Q: What is the target?

A: It is a histidine phosphatase family protein from Williamsia herbipolensis, possibly just one domain of it. The binder is a nanobody.

Q: Here is the target sequence: MRFGAESSDLDDRGRRDARTLGESLGAVPDVVLSGPEASVRQTARALGERVHVVPELRSVDLGSWTGRLPEDIPVEALALWFSDVTSTPHGGESVAAFVARVAAWFAHHIGSPAEAPSTPPPPSTVVVVAKPVVQAVVAHLGTAGVAGYFAVDVRPASLHTVSGGIVRAGL

And the starting nanobody: QVQLQESGGGLVQPGGSLRLSCAASGSTFSILLMGWYRQAPGKQRELVAAITSSGKTNYADSVKGRFTISRDNAKNTVYLQMNSLKPEDTAVYYCTATGKDLWPMYWGQGTQVTVSS

In silico complex, binder last:
Amino acid sequence: MRFGAESSDLDDRGRRDARTLGESLGAVPDVVLSGPEASVRQTARALGERVHVVPELRSVDLGSWTGRLPEDIPVEALALWFSDVTSTPHGGESVAAFVARVAAWFAHHIGSPAEAPSTPPPPSTVVVVAKPVVQAVVAHLGTAGVAGYFAVDVRPASLHTVSGGIVRAGL
Amino acid sequence: QVQLQESGGGLVQPGGSLRLSCAASGSTFSILLMGWYRQAPGKQRELVAAITSSGKTNYADSVKGRFTISRDNAKNTVYLQMNSLKPEDTAVYYCTATGKDLWPMYWGQGTQVTVSS
């Protein structure tokens, strides 16, 4: 698997999985929000006709690692990335900055389950994002926060329910 | 889940040697990076050595020439051969493992290494 693979078009397997996910929802959601990546947008269109692209929900900027295999990255750079959430060995976003960007968007638009108000939830909203974005949301909501980012295990094509929305992991 | 079990720590005199081992079990087929970190009392956890599945290695400057990391991919086990040990090598040593999809990162419970006269 190459860094930044979510920017590519869905393959035949990905198109089948997106179709299956859409069928499993049962009812068409009132709102479908999508990260900007090609495969993410294609998945979102399988779930509903009214898709709004949200630039703030883009996957982590991996800078010079984009398009490279993990085996081709110097081991010291990989070790730094996994051990220091503030590092940018690739020249892109740190884990901390990435999680903060995603969390800020959710706080303003979807509300936090940890602080969930007693008010009724908004209309049914499905938010389709790449796997790293799901991981950022789950880490932010967990007790460990950003430090727990790499401990989050997100299954492919999974549904995650948060107050007022559903977050789906990429393939 | 991946579980990591360290062994081989202990008390040793300056100039001595120890060999640490760490075996990974569970869902291990995708492990890319294994490594060793250490933490001395009152200090930040620091990288000691790391090794990829292809055998590429990285060492902290303080251990180069004295420590050798190796792995057995068939057993999902990483080793740290520590020679010419110094009192400043005294720390808890933690094994780590990371998958090819860069998720998740696993840590062992740690094993104590004490270098003292």

Where is the site?

A: It includes helical target residues from P70 to S83, around K131 and Q135, and from Y149 to A151, plus loop residues such as V60 and D153. Both chains are numbered sequentially, without an antibody scheme. All structures and outcomes here are computed, and none is measured.

Q: The starting nanobody is the first working design. It has no reliable pose, so its CDR3 residue M105 has no known partner. Would M105→I bind better or worse?

A: Worse, by prediction. The pose stays uncertain, so contacts cannot explain why.

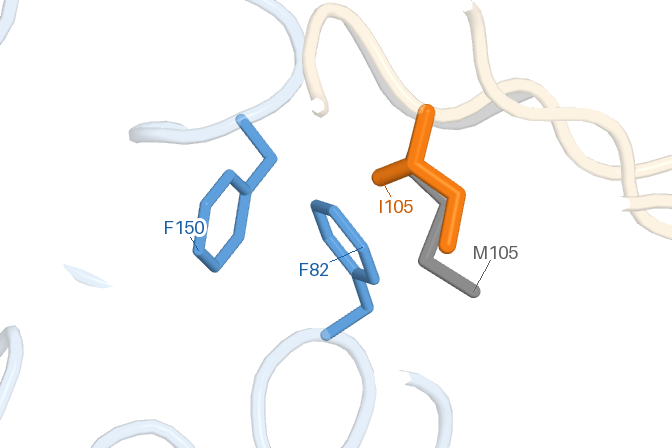
M105→I near target F82 and F150, with old side chains gray, new ones orange and target residues blue in all close-ups. These views use one predicted model apiece and draw its polar contacts as dashes; some don't hold up in repeat predictions, and the text doesn't count them.

Q: The binder's N58, in CDR2, also has no known partner. If we introduce N58→L, should we expect improvement?

A: Yes, a large one, and this becomes the working design. A credible pose emerges, with L58 against target V75 and E76. Replacing a polar amide may make this surface easier to bury.

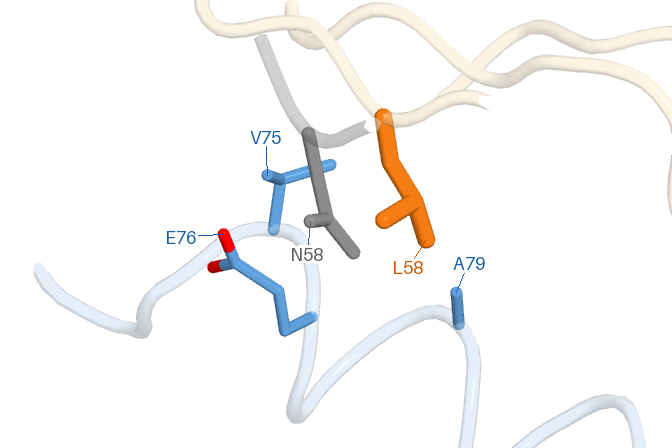
N58→L with target V75, E76 and A79.

Q: In CDR2, K56 rests on target V75. In CDR3, W103 touches target V60, K131, P132, Q135, Y149 and F150. How would affinity compare with K56→V + W103→D?

A: Predicted affinity is much lower, and the pose becomes uncertain. A small, charged aspartate probably fits that largely nonpolar pocket poorly, though either substitution could contribute.

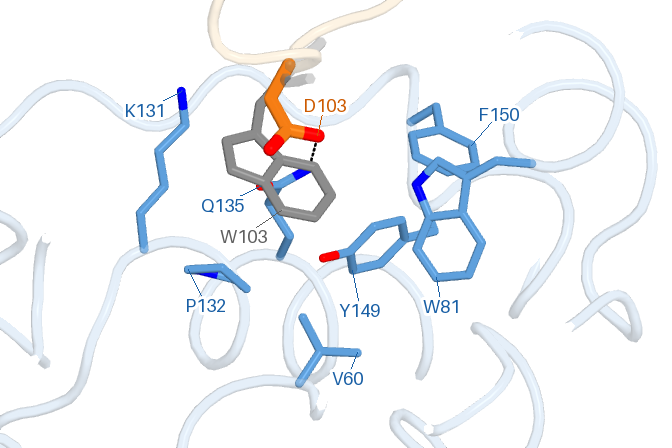
W103→D with target V60, W81, K131, P132, Q135, Y149 and F150.

Q: CDR3's K100 lies against target P70 and forms a salt bridge with E71. With W103 still in its pocket, would K100→W + W103→D bind better or worse?

A: Far worse in the prediction, again without a dependable pose. The shared aspartate is suspect, but tryptophan also removes the charge that pairs with E71.

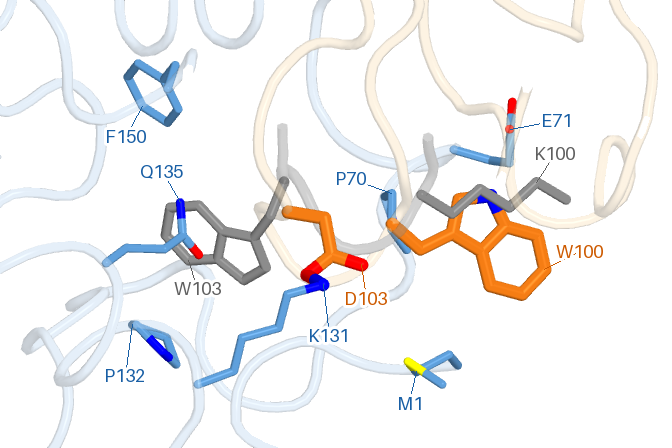
K100→W + W103→D with target M1, P70, E71, K131, P132, Q135 and F150.

Q: L32 in CDR1 contacts target P70, E71 and L78. Should we expect L32→T to help?

A: No, expect a steep decline. No clear pose remains. Threonine is shorter and more polar, and probably covers the proline and leucine poorly.

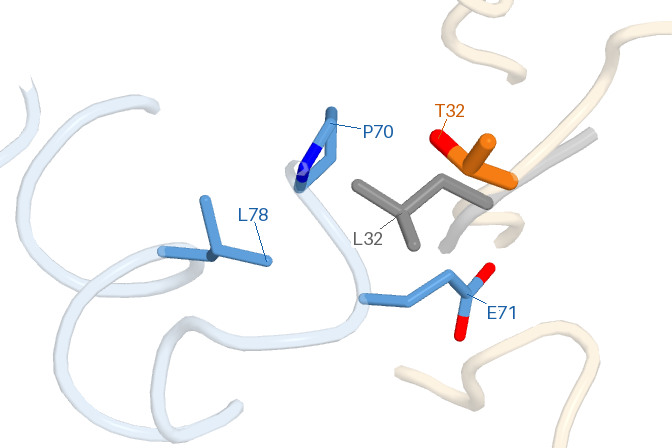
L32→T with target P70, E71 and L78.

Q: Imagine L32→N at that same patch instead. How would affinity compare?

A: It is predicted to be much lower, with an uncertain pose. Asparagine is close to leucine in size, which suggests that nonpolar character matters here.

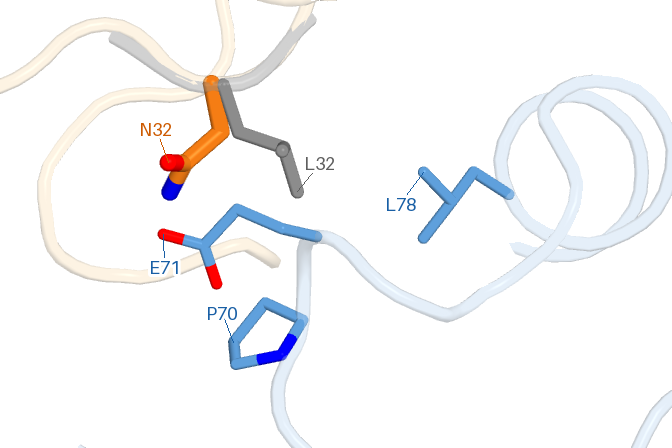
L32→N laid onto the earlier design's pose, with target P70, E71 and L78.

Q: In CDR3, T98 touches target F82, and Y106 hydrogen-bonds to target D153. Would T98→D + Y106→F bind better or worse?

A: The prediction is worse. D98 still meets F82, but F106 only grazes D153. The binder's M105 gains contact with F150, while its W103 loses K131. The missing hydroxyl or a charge beside an aromatic ring could be responsible.

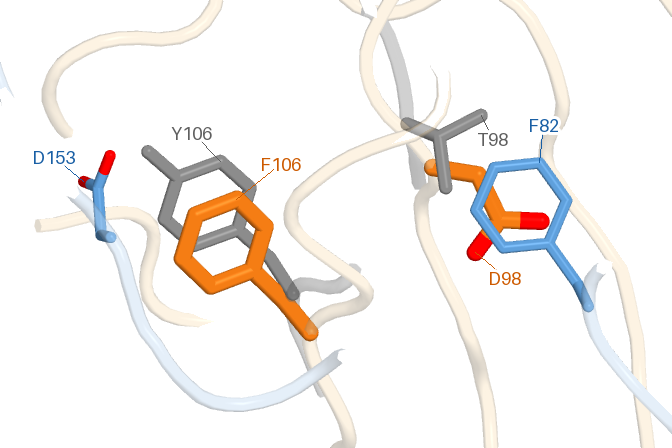
T98→D + Y106→F with target F82 and D153.

Q: T57 in CDR2 only brushes target V75. Should we expect improvement from T57→I?

A: No, expect no meaningful change, so T57 stays. Isoleucine makes equally little contact.

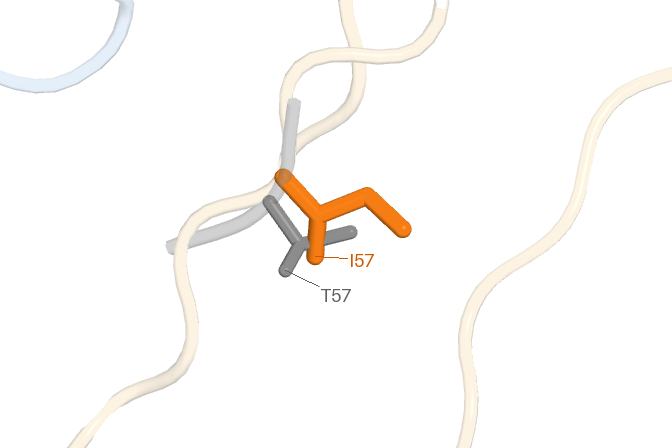
T57→I, with no target residue close enough to draw.

Q: P104 in CDR3 sits against target D153. How would P104→N affect affinity?

A: Predicted affinity is much higher, and the working design takes it. N104 hydrogen-bonds to target K131 and the backbone of F150 and V152, which proline's side chain cannot do. The backbones of binder L102 and W103 gain hydrogen bonds to target W81 and Q135 respectively, though W103 loses packing against Q135, Y149 and F150. The new polar network probably outweighs that loss.

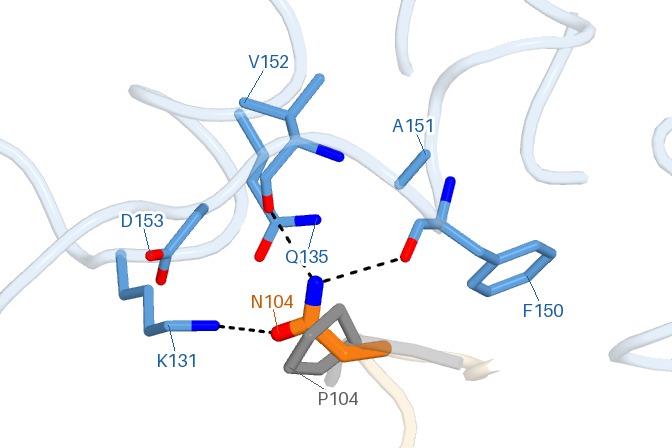
P104→N with target K131, Q135, F150, A151, V152 and D153.

Q: L58 touches target V75 and E76. W103 now contacts target V60, L62, W81 and P132, with its backbone bonded to Q135. Would L58→V + W103→V bind better or worse?

A: Worse, as modelled. V58 keeps both partners, but V103 retains only the backbone bond, and binder L102 loses L62. An underfilled pocket is the likelier cause, although neither substitution is isolated.

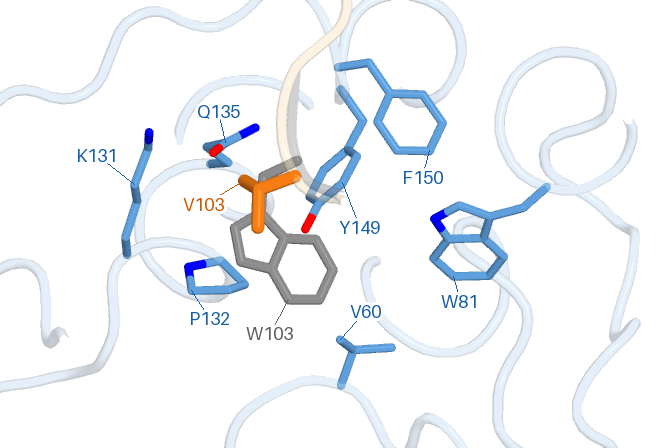
W103→V with target V60, W81, K131, P132, Q135, Y149 and F150.

Q: G99 in CDR3 has no steady contact, and W103 occupies that same pocket. If we introduce G99→T + W103→F, should we expect improvement?

A: Yes, improvement is expected, and both are carried forward. F103 meets target V60, P132 and Y149 and keeps the Q135 bond, while T99 skims F82. The smaller ring may fit better, or threonine may stiffen the loop; the credit cannot be divided.

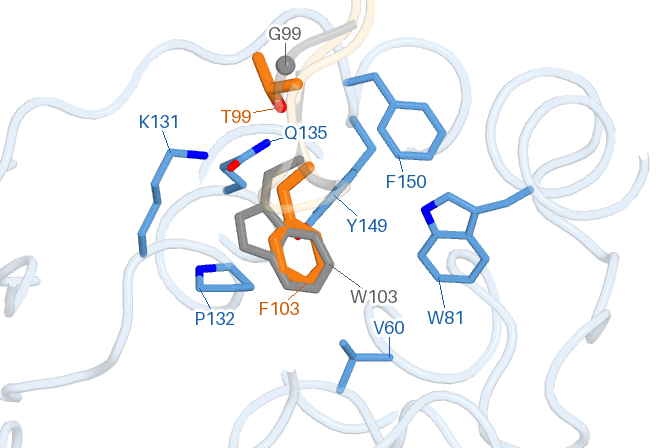
G99→T + W103→F with target V60, W81, K131, P132, Q135, Y149 and F150.

Q: F103 has those contacts, and N104 bonds to target K131, F150 and V152. How would affinity compare with F103→E + N104→Y?

A: It is computed to be lower. E103 forms a salt bridge with target K131 and keeps P132 and Q135. Y104 lies along F150 to D153 and bonds to A151's backbone, and binder L33 gains A79. These contacts may not make up for asparagine's hydrogen bonds.

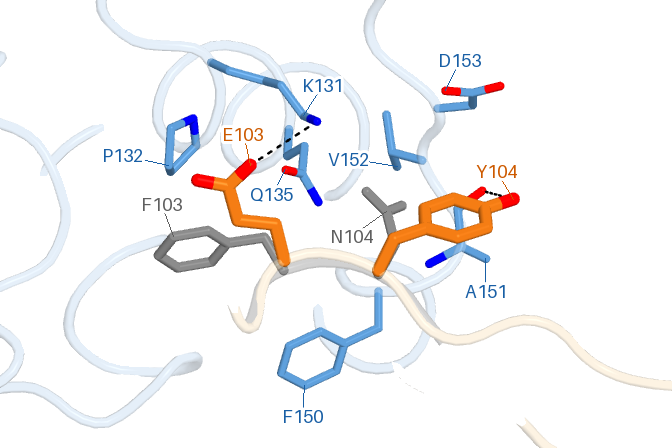
F103→E + N104→Y with target K131, P132, Q135, F150, A151, V152 and D153.

Q: L32 now touches target P70 and L78. Would L32→Y bind better or worse?

A: Neither; it is predicted to be about the same, so leucine stays. Tyrosine's ring covers both partners, apparently supplying enough nonpolar surface. Binder D101 gains target M1, while binder L33 and L102 lose L78 and F82 respectively.

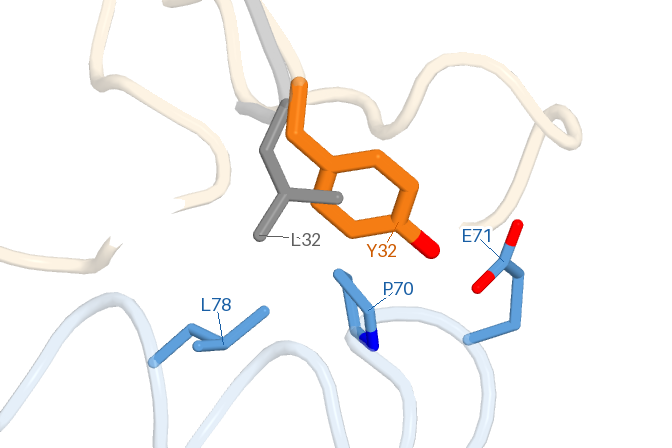
L32→Y with target P70, E71 and L78.

Q: F103 contacts target V60, P132 and Y149. Should we expect F103→E alone to help?

A: Expect no real change, and F103 stays. Glutamate keeps P132 and the Q135 bond and pairs with target K131, perhaps offsetting the lost ring. Binder D101 loses its own bridge to K131, and L33 gains A79. This points to N104→Y as the cause of the pair's decline, and shows that position 103 can tolerate an acid in this setting.

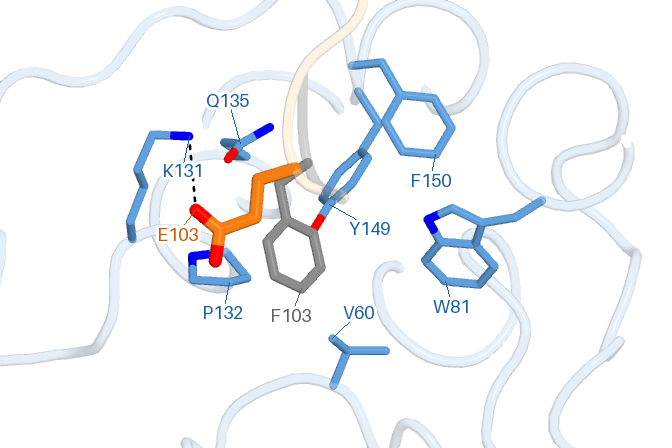
F103→E with target V60, W81, K131, P132, Q135, Y149 and F150.

Q: T57 still scarcely reaches target V75. How would affinity compare with T57→L?

A: Predicted affinity is comparable, so it is not kept. Leucine also stays at the fringe, and binder L33 loses L78.

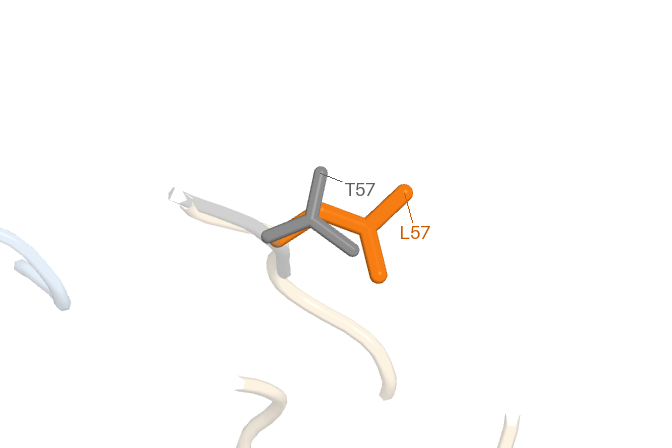
T57→L, with no target residue near enough to draw.

Q: K100 now touches only target P70. Would K100→R bind better or worse?

A: About the same in the prediction, so lysine stays. Arginine keeps P70 and adds a salt bridge to E71, which may be too exposed to water to contribute much.

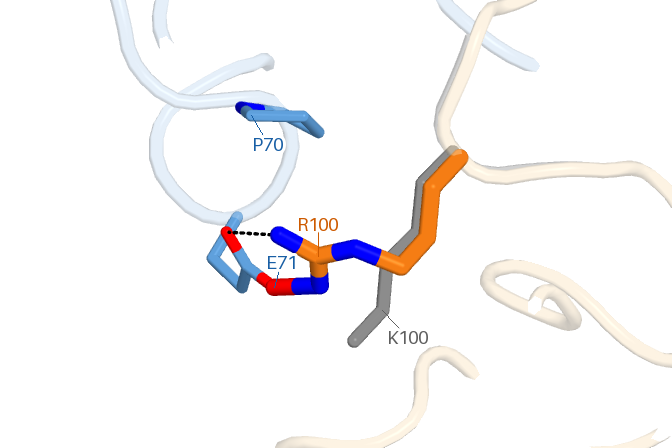
K100→R with target P70 and E71.

Q: L58 lies on target V75 and E76, and T98 on F82. Should we expect improvement from L58→G + T98→Q?

A: No, expect little difference, and neither is kept. G58 hardly reaches its partners, while Q98 retains F82. Binder Q1 gains D153, and binder L33 and T52 lose L78 and V75 respectively. Leucine's packing may be dispensable by now, or glutamine may compensate.

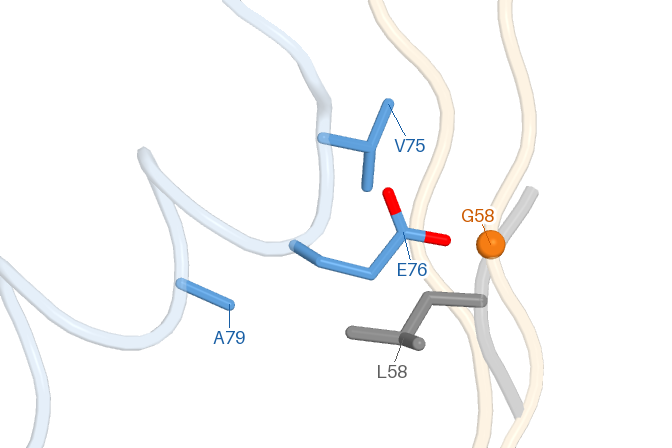
L58→G with target V75, E76 and A79.

Q: Imagine T57→W, at the position that just grazes target V75. How would affinity compare?

A: It is predicted to be roughly unchanged, so T57 stays. Even tryptophan makes only glancing contact, suggesting that this side chain points away.

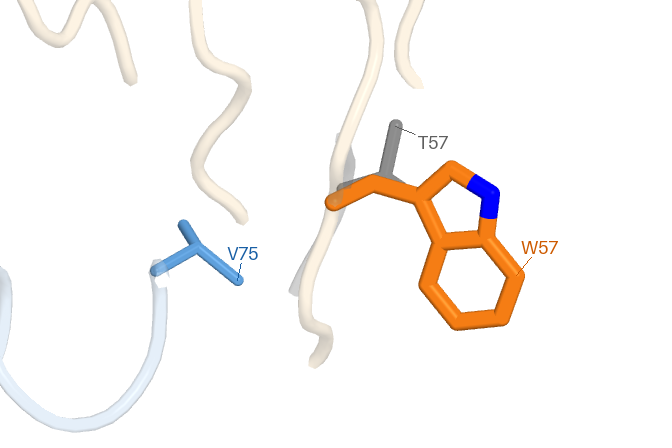
T57→W with target V75.

Q: Which design is best overall?

A: The one with N58→L + G99→T + W103→F + P104→N. It is predicted to bind far better than the start, with a confidently modelled interface.

Its sequence is: QVQLQESGGGLVQPGGSLRLSCAASGSTFSILLMGWYRQAPGKQRELVAAITSSGKTLYADSVKGRFTISRDNAKNTVYLQMNSLKPEDTAVYYCTATTKDLFNMYWGQGTQVTVSS

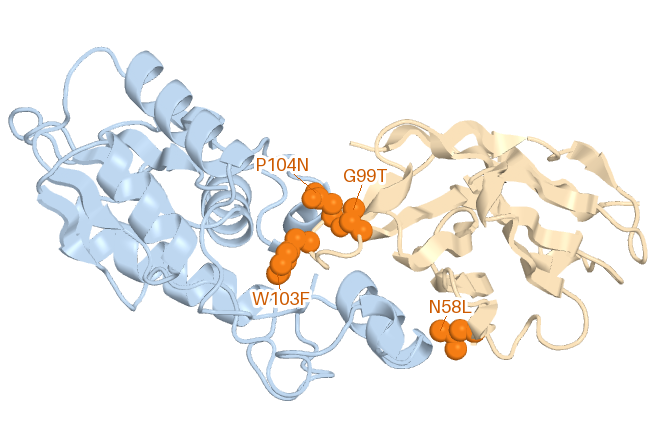
The final complex, with the target pale blue, the binder pale orange and side chains that differ from the start as orange spheres.

Q: What does this target want from a binder?

A: The predictions favor an interface led by CDR3. Asparagine at binder position 104 bonds to target K131 and nearby backbone. Position 103 suits an aromatic ring against target V60 and P132, or a glutamate that reaches K131. Binder L102 contacts target F3, L62, W65 and F82, while binder D101 and Y106 pair with target K131 and D153 respectively.

Outside CDR3, they favor leucine or tyrosine at 32, over target P70 and L78, and leucine rather than asparagine at 58. Position 57 gains nothing from the larger side chains tried. They disfavor small polar residues at 32 and proline at 104. Tyrosine at 104 and aspartate or valine at 103 also look best avoided, though each appears only alongside another substitution.